Interviewer: The target is a CBS domain-containing protein from Streptomyces: MTSEVVLAHRTTPFQELVGLLDRHRISGLPVVDHDDKVLGVVSGTDLTRAGTGTLTAGDLMSTPAVTVHPEQAVSDAARVMERHGIERLPVVDEEDRLIGIATRRDLLRVFARTDATIRREVVEGIVVGVLGLPPEAVDVTVGDGMVTLTGRVPRSSDLASAVRSAWKIEGVVGVVNGLTYGDEDAGTRAG

The starting design is a 63-residue minibinder: SEEEMKQFAERHLKRYQISARELKSMLDNPGNMSKEEYEDYKDIYEMVLAAIKLLQKYLAEQQ

Computed backbone of the complex, before any changes:
Amino acid sequence: MTSEVVLAHRTTPFQELVGLLDRHRISGLPVVDHDDKVLGVVSGTDLTRAGTGTLTAGDLMSTPAVTVHPEQAVSDAARVMERHGIERLPVVDEEDRLIGIATRRDLLRVFARTDATIRREVVEGIVVGVLGLPPEAVDVTVGDGMVTLTGRVPRSSDLASAVRSAWKIEGVVGVVNGLTYGDEDAGTRAG
Amino acid sequence: SEEEMKQFAERHLKRYQISARELKSMLDNPGNMSKEEYEDYKDIYEMVLAAIKLLQKYLAEQQ
């Protein structure tokens, strides 16, 4: 998330908007009010359609503004960006005040988690947290975001829960399911 | 660095594409999967598709 944000106000004139986009080499910028609440977004496309004139950001902006909150999942932000064709997505607080901008590069940095971090989340969050098993009950390896789970869990529902939970961890690109289920003492079944 | 991020994106894109095919196959043939499980995997599949598009657009910008 970009910490210093180029922005405009409702009254910002057309010529200044062109200058801001060009000088900062950005495709669009948020338009805010006196309280930093996001009113809309002005894009280079909006400026191209306007041509010449005395228009302002308030006249040219797209409304309502498409925004996200900091706590939203990266995948949700990516869907919003794709659906609306947005390259720079305003990030707002609970009062719709601008606190940052999310770009595709910013979203990718969230995906760029180390394999060690992913592994720790799987062991602590899933094996221990969701399943209630000792950390060593499931052999967990992670390579370039691919999580491999090997071992035995008590029930088939535990296996299903582990696999689904692993997919939901940020940075995971795939899950290799080497789990089995059942009690070793009860492993002898008719059939 | 920008080079490391590009290489990272290329590796992850390839792997996400494989995962998408596997998830689609599972959703097309769910068997005895519960409705709740099916909906969870559908959401995961949509997340994977979004990640693929984000990575593709990022890599296109880097050329």

Where do they meet?

Designer: The binder's two helices cover a hydrophobic surface that includes target L108, F111, W167 and V173, bordered by charged residues such as E82, R104, D144 and R164. Every structure and binding effect here is computed, not measured.

Interviewer: Round one is K57->R, in the binder's second helix. Does it weaken binding?

Designer: No, predicted binding looks unaffected, so the starting design remains the incumbent, our best so far. Both side chains form a salt bridge with target E82 and lie against the like-charged R104, so arginine apparently inherits the same compromise.

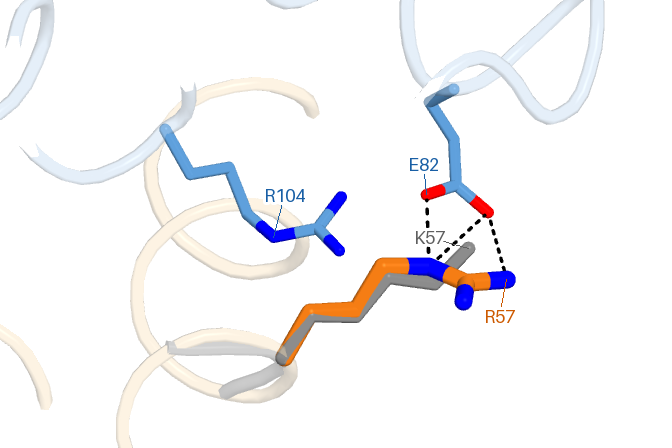
K57->R beside target E82 and R104, with the old side chain gray, the new one orange and target residues blue. Throughout, dashed lines are the polar contacts of just the one model drawn; only those that persist from model to model count as bonds in the text.

Interviewer: After R15->N, in the first helix, does binding go down?

Designer: No, it is predicted to go up, and this becomes the incumbent. Arginine touches target D144, M146 and V173, with a salt bridge to D144. Asparagine keeps M146 and hydrogen-bonds to the D144 backbone. Binder R11 and H12 also settle against D144, and binder E36 pairs with target R164. A shorter side chain may allow a closer fit.

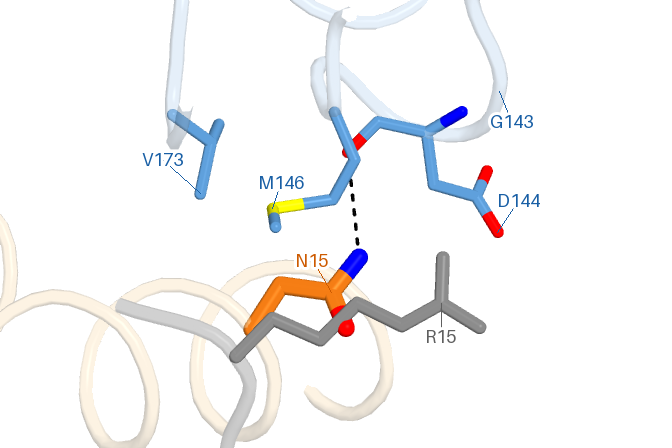
R15->N with target G143, D144, M146 and V173.

Interviewer: True or false: adding K57->R to this new incumbent loosens binding.

Designer: False; modelled binding is roughly equal, and K57 stays. The bridge to target E82 and the contact with R104 persist. The like charges are no longer close, but that brings no evident benefit.

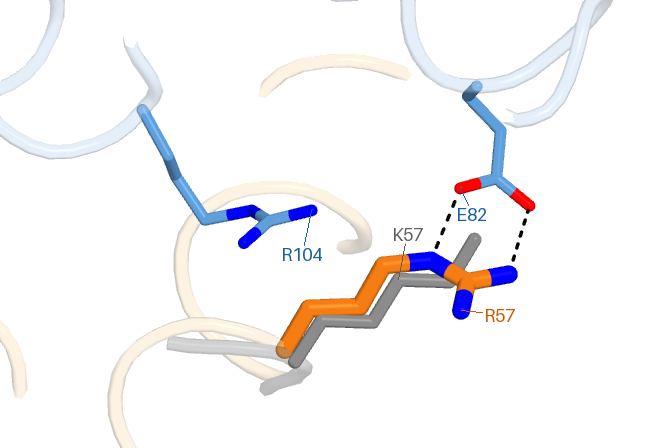
K57->R with target E82 and R104.

Interviewer: Is S25->A/K57->R a stronger binder than the incumbent, or a weaker one?

Designer: Neither; it is predicted to bind equivalently, and neither mutation is kept. Position 25, in the first helix, makes no lasting target contact as serine or alanine, while R57 reproduces lysine's contacts with target E82 and R104.

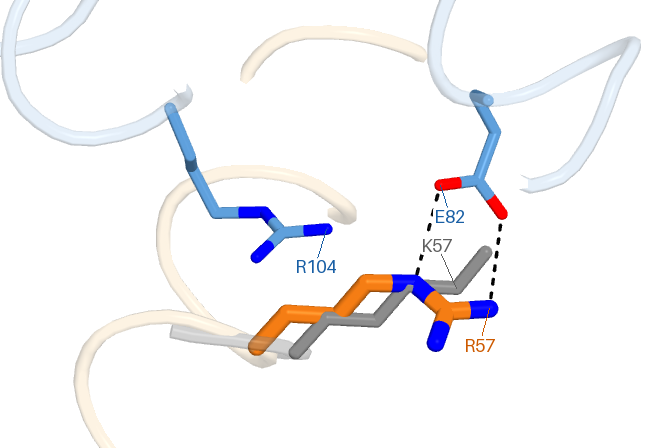
K57->R near target E82 and R104.

Interviewer: Is F8->L, in the first helix, an improvement or a regression?

Designer: Neither; it is computed to perform on par, so F8 stays. Phenylalanine touches target F111 and A112, whereas leucine reaches only A112. Binder E36 also loses its bridge to target R164. Neither lost contact seems essential.

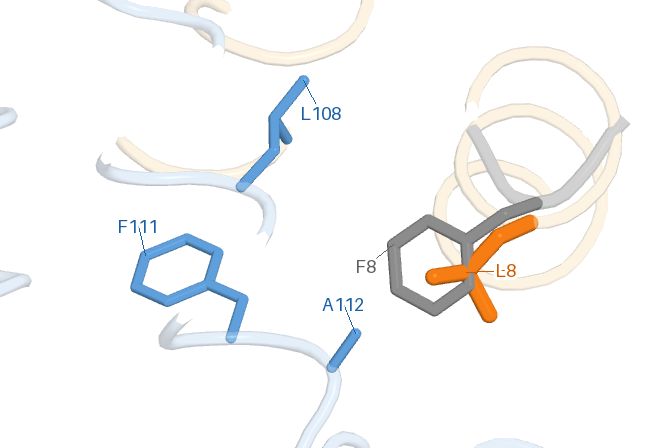
F8->L with target L108, F111 and A112.

Interviewer: Does F8->L/N15->Q weaken binding?

Designer: Yes, in the prediction it does, and both are dropped. L8 again loses target F111. Q15 touches target M146 and V173 but lacks asparagine's hydrogen bond to the D144 backbone. Since F8->L alone is neutral, suspicion falls on glutamine, whose extra carbon may misplace the amide.

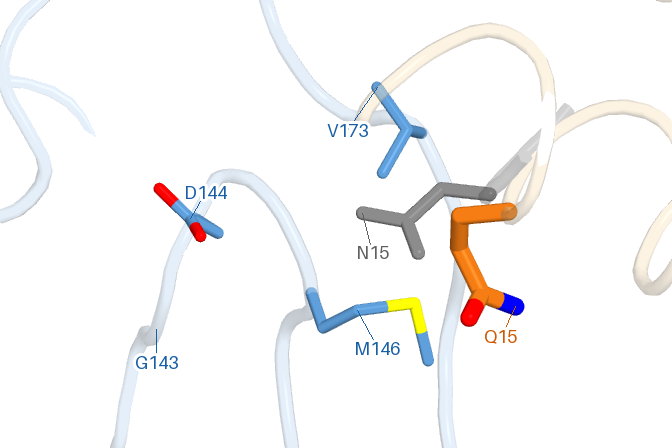
N15->Q with target G143, D144, M146 and V173.

Interviewer: True or false: the Y41->R variant binds less tightly than the incumbent.

Designer: True, it is predicted to bind far less tightly, so Y41 stays. This second-helix tyrosine rests against target R164 and W167, while arginine finds no stable partner. Binder E36 and E37 lose touch with R164 too. Removing the ring and putting a positive charge near R164 probably both hurt.

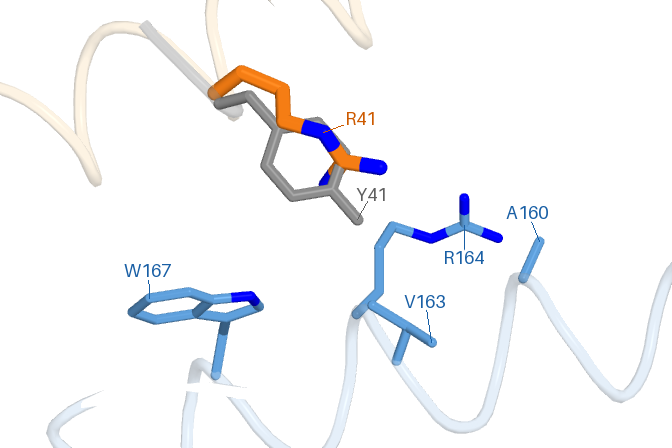
Y41->R with target A160, V163, R164 and W167.

Interviewer: Which describes Y16->F/I44->L, with a mutation in each helix: stronger or weaker?

Designer: Weaker, by prediction, and the incumbent stands. F16 keeps tyrosine's contact with target V173 and adds F111, while L44 meets target W167 as isoleucine does. Binder D40 loses its salt bridge to target K168, but the contacts offer no clear explanation, and neither mutation can be singled out.

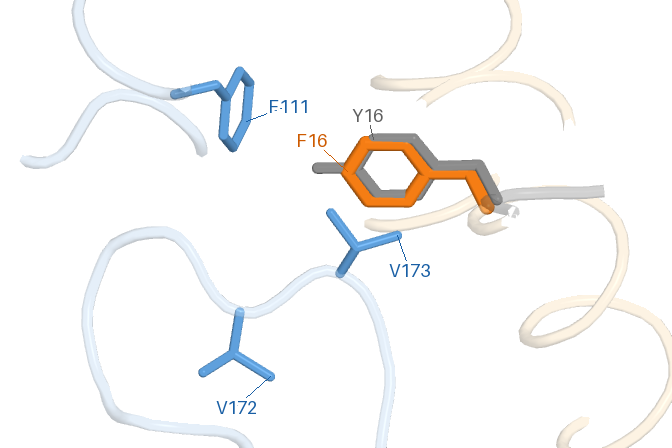
Y16->F with target F111, V172 and V173.

Interviewer: Is M5->L/A51->W an improvement or a regression?

Designer: A predicted improvement, and both mutations enter the incumbent. In the first helix, L5 touches target L108 and R109 just as methionine does. In the second, A51 has no lasting contact, whereas tryptophan spans target V74, S75, A78, L107 and F111 and hydrogen-bonds to S75. Covering that mostly hydrophobic patch plausibly helps, though this round cannot separate the two mutations.

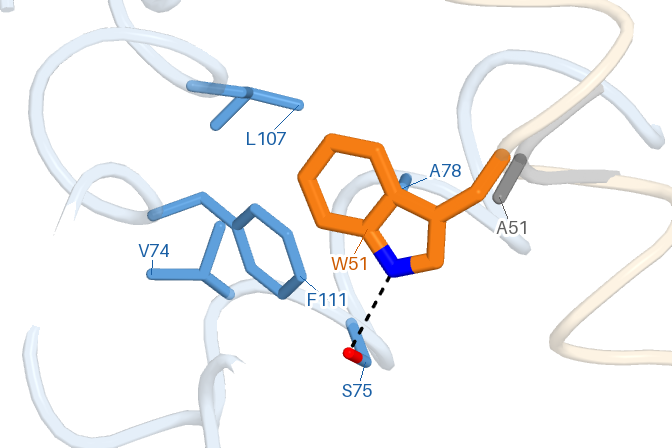
A51->W with target V74, S75, A78, L107 and F111.

Interviewer: Does R11->K/S19->N, both in the first helix, weaken binding?

Designer: Yes, it is expected to, so neither is kept. K11 preserves the salt bridge to target D144. N19 retains serine's hydrogen bond to the target V173 backbone and adds contact with W167. Farther away, binder E2 and L5 lose target R109. The local contacts don't account for the decline.

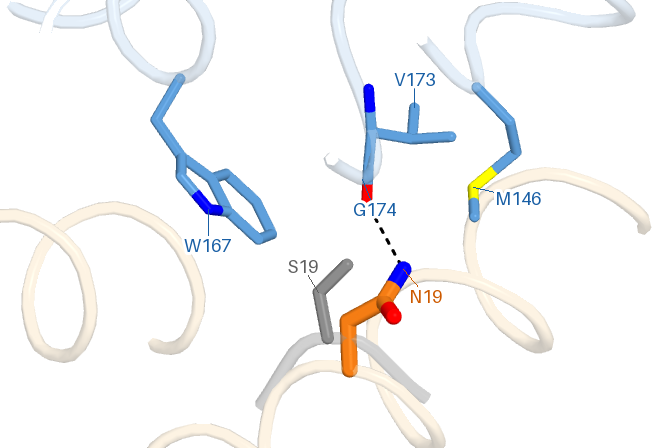
S19->N with target M146, W167, V173 and G174.

Interviewer: After E36->N/W51->M, both in the second helix, does binding go down?

Designer: No, modelled binding stays level, and the incumbent is unchanged. Position 36 only grazes target R164 either way. Methionine still reaches target V74, S75 and F111, but gives up A78, L107 and the hydrogen bond. A long hydrophobic side chain may be enough here.

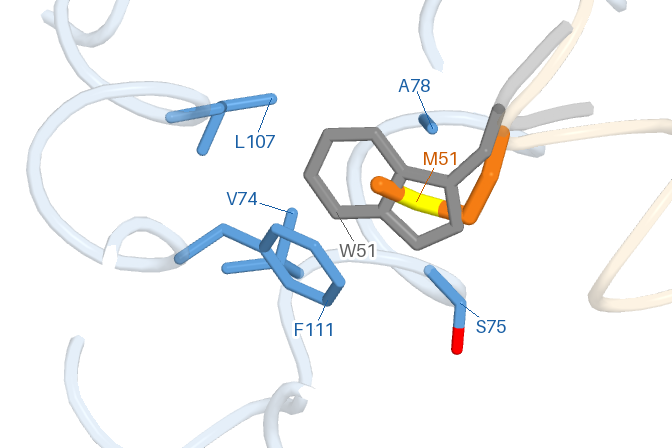
W51->M with target V74, S75, A78, L107 and F111.

Interviewer: True or false: W51->A alone loosens binding.

Designer: True, predicted binding is weaker, so W51 stays. Alanine loses all of tryptophan's contacts, from target V74 to F111. Because binder L5 is still present, this isolates position 51 and supports crediting tryptophan in the earlier pair.

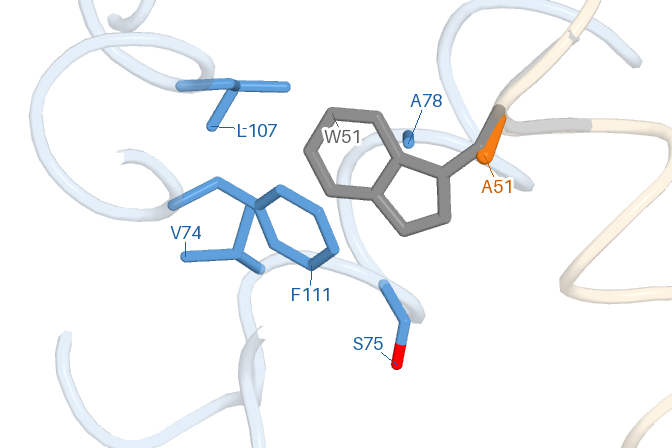
W51->A with target V74, S75, A78, L107 and F111.

Interviewer: Is R11->K/S19->R stronger or weaker than the incumbent?

Designer: Much weaker in the prediction, and it is discarded. K11 again holds target D144. R19 lies against target M146, W167 and G174 but loses serine's bond to the V173 backbone, and binder N15 loses its bond to D144. The earlier S19->N variant shares K11, so the steeper fall points to R19, whose bulk may pry these backbone bonds apart.

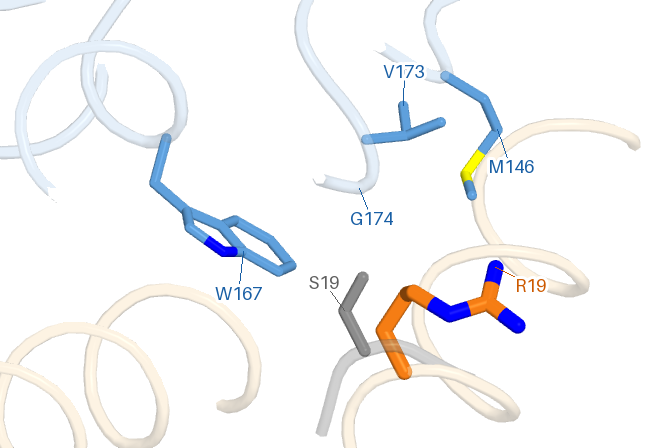
S19->R with target M146, W167, V173 and G174.

Interviewer: Is M47->S, in the second helix, an improvement or a regression?

Designer: Neither; computed binding is on par, and M47 remains. Methionine leans on target S75 and R79, while serine hydrogen-bonds to R79. The polar contact may offset the lost packing.

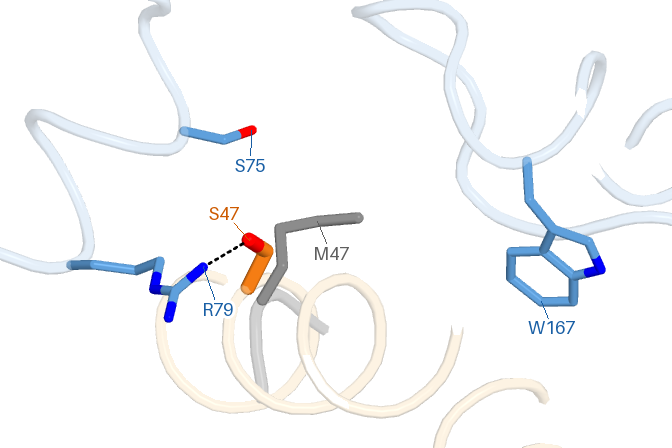
M47->S with target S75, R79 and W167.

Interviewer: Does W51->V/L54->Y, a helical turn apart, weaken binding?

Designer: Yes, predicted binding falls, and neither is kept. Valine makes no lasting contact with tryptophan's patch. Y54 keeps leucine's contacts with target A78, R104 and L107, adds L108, and hydrogen-bonds to the R104 and L108 backbones. Lost reach at 51 is a likely cause, given the alanine result, but tyrosine's own effect is unresolved.

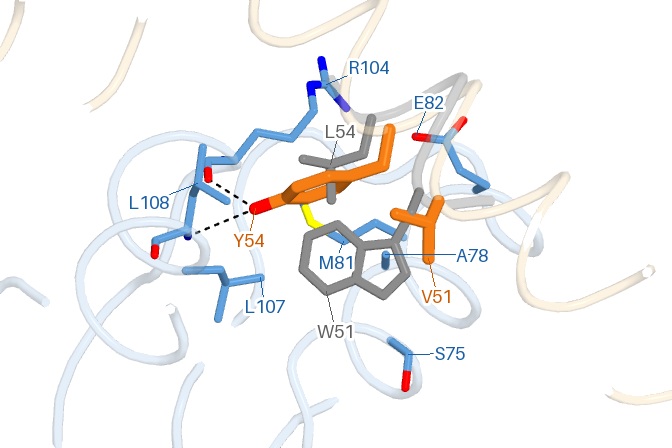
W51->V/L54->Y with target S75, A78, R104, L107 and L108.

Interviewer: After N15->Y, does binding go down?

Designer: Yes, it is predicted to go down, so N15 stays. Tyrosine touches target D144, M146 and V173 but loses the hydrogen bond to the D144 backbone. Arginine and glutamine lack that bond too, suggesting that a well-placed amide matters more here than size.

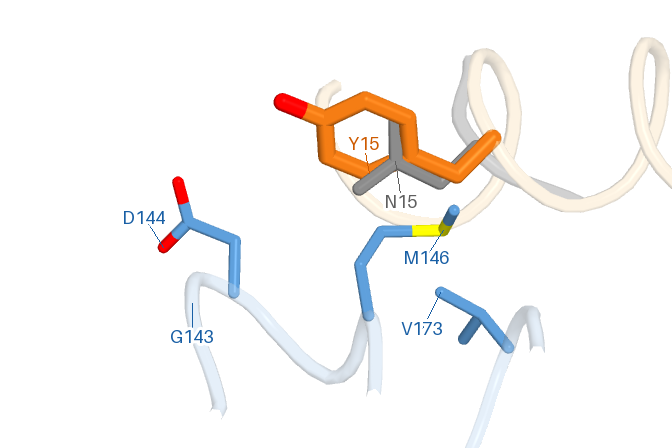
N15->Y with target G143, D144, M146 and V173.

Interviewer: Which design is best overall?

Designer: The one carrying M5->L/R15->N/A51->W: SEEELKQFAERHLKNYQISARELKSMLDNPGNMSKEEYEDYKDIYEMVLAWIKLLQKYLAEQQ

It is predicted to bind far better than the start, with a confidently modelled interface.

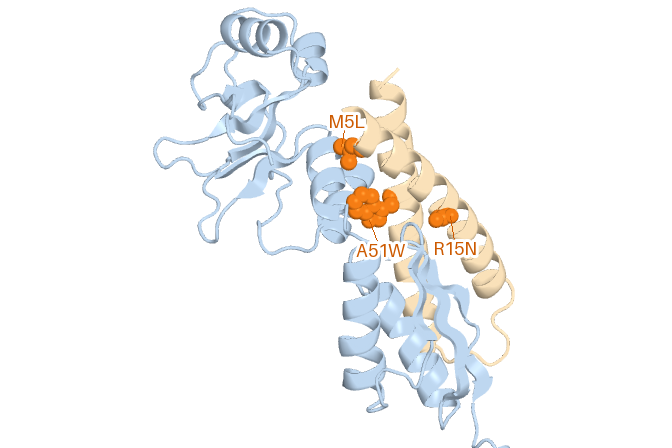
The final complex, with the target pale blue, the binder pale orange and the side chains changed by M5->L/R15->N/A51->W as orange spheres.

Interviewer: What does this target want from a binder?

Designer: The predictions favor a long or large hydrophobic side chain at binder position 51, reaching target V74, S75 and F111. Tryptophan serves, and methionine looks comparable alongside E36->N. They favor compact polar residues that bond to the target backbone, N15 to D144 and probably S19 to V173, and the aromatic Y41 beside target R164.

Around these, binder L23, I44 and V48 cover target W167, and binder L5, L55 and Y58 cover L108. Salt bridges join binder R11 to target D144 and binder D40 to R164 and K168, though their separate contributions are unknown. There is some latitude, since leucine at 8, serine at 47 and arginine at 57 each change little.

The predictions argue against short side chains at 51, longer ones at 15 and, above all, arginine at 41 or, judging from a paired mutation, at 19.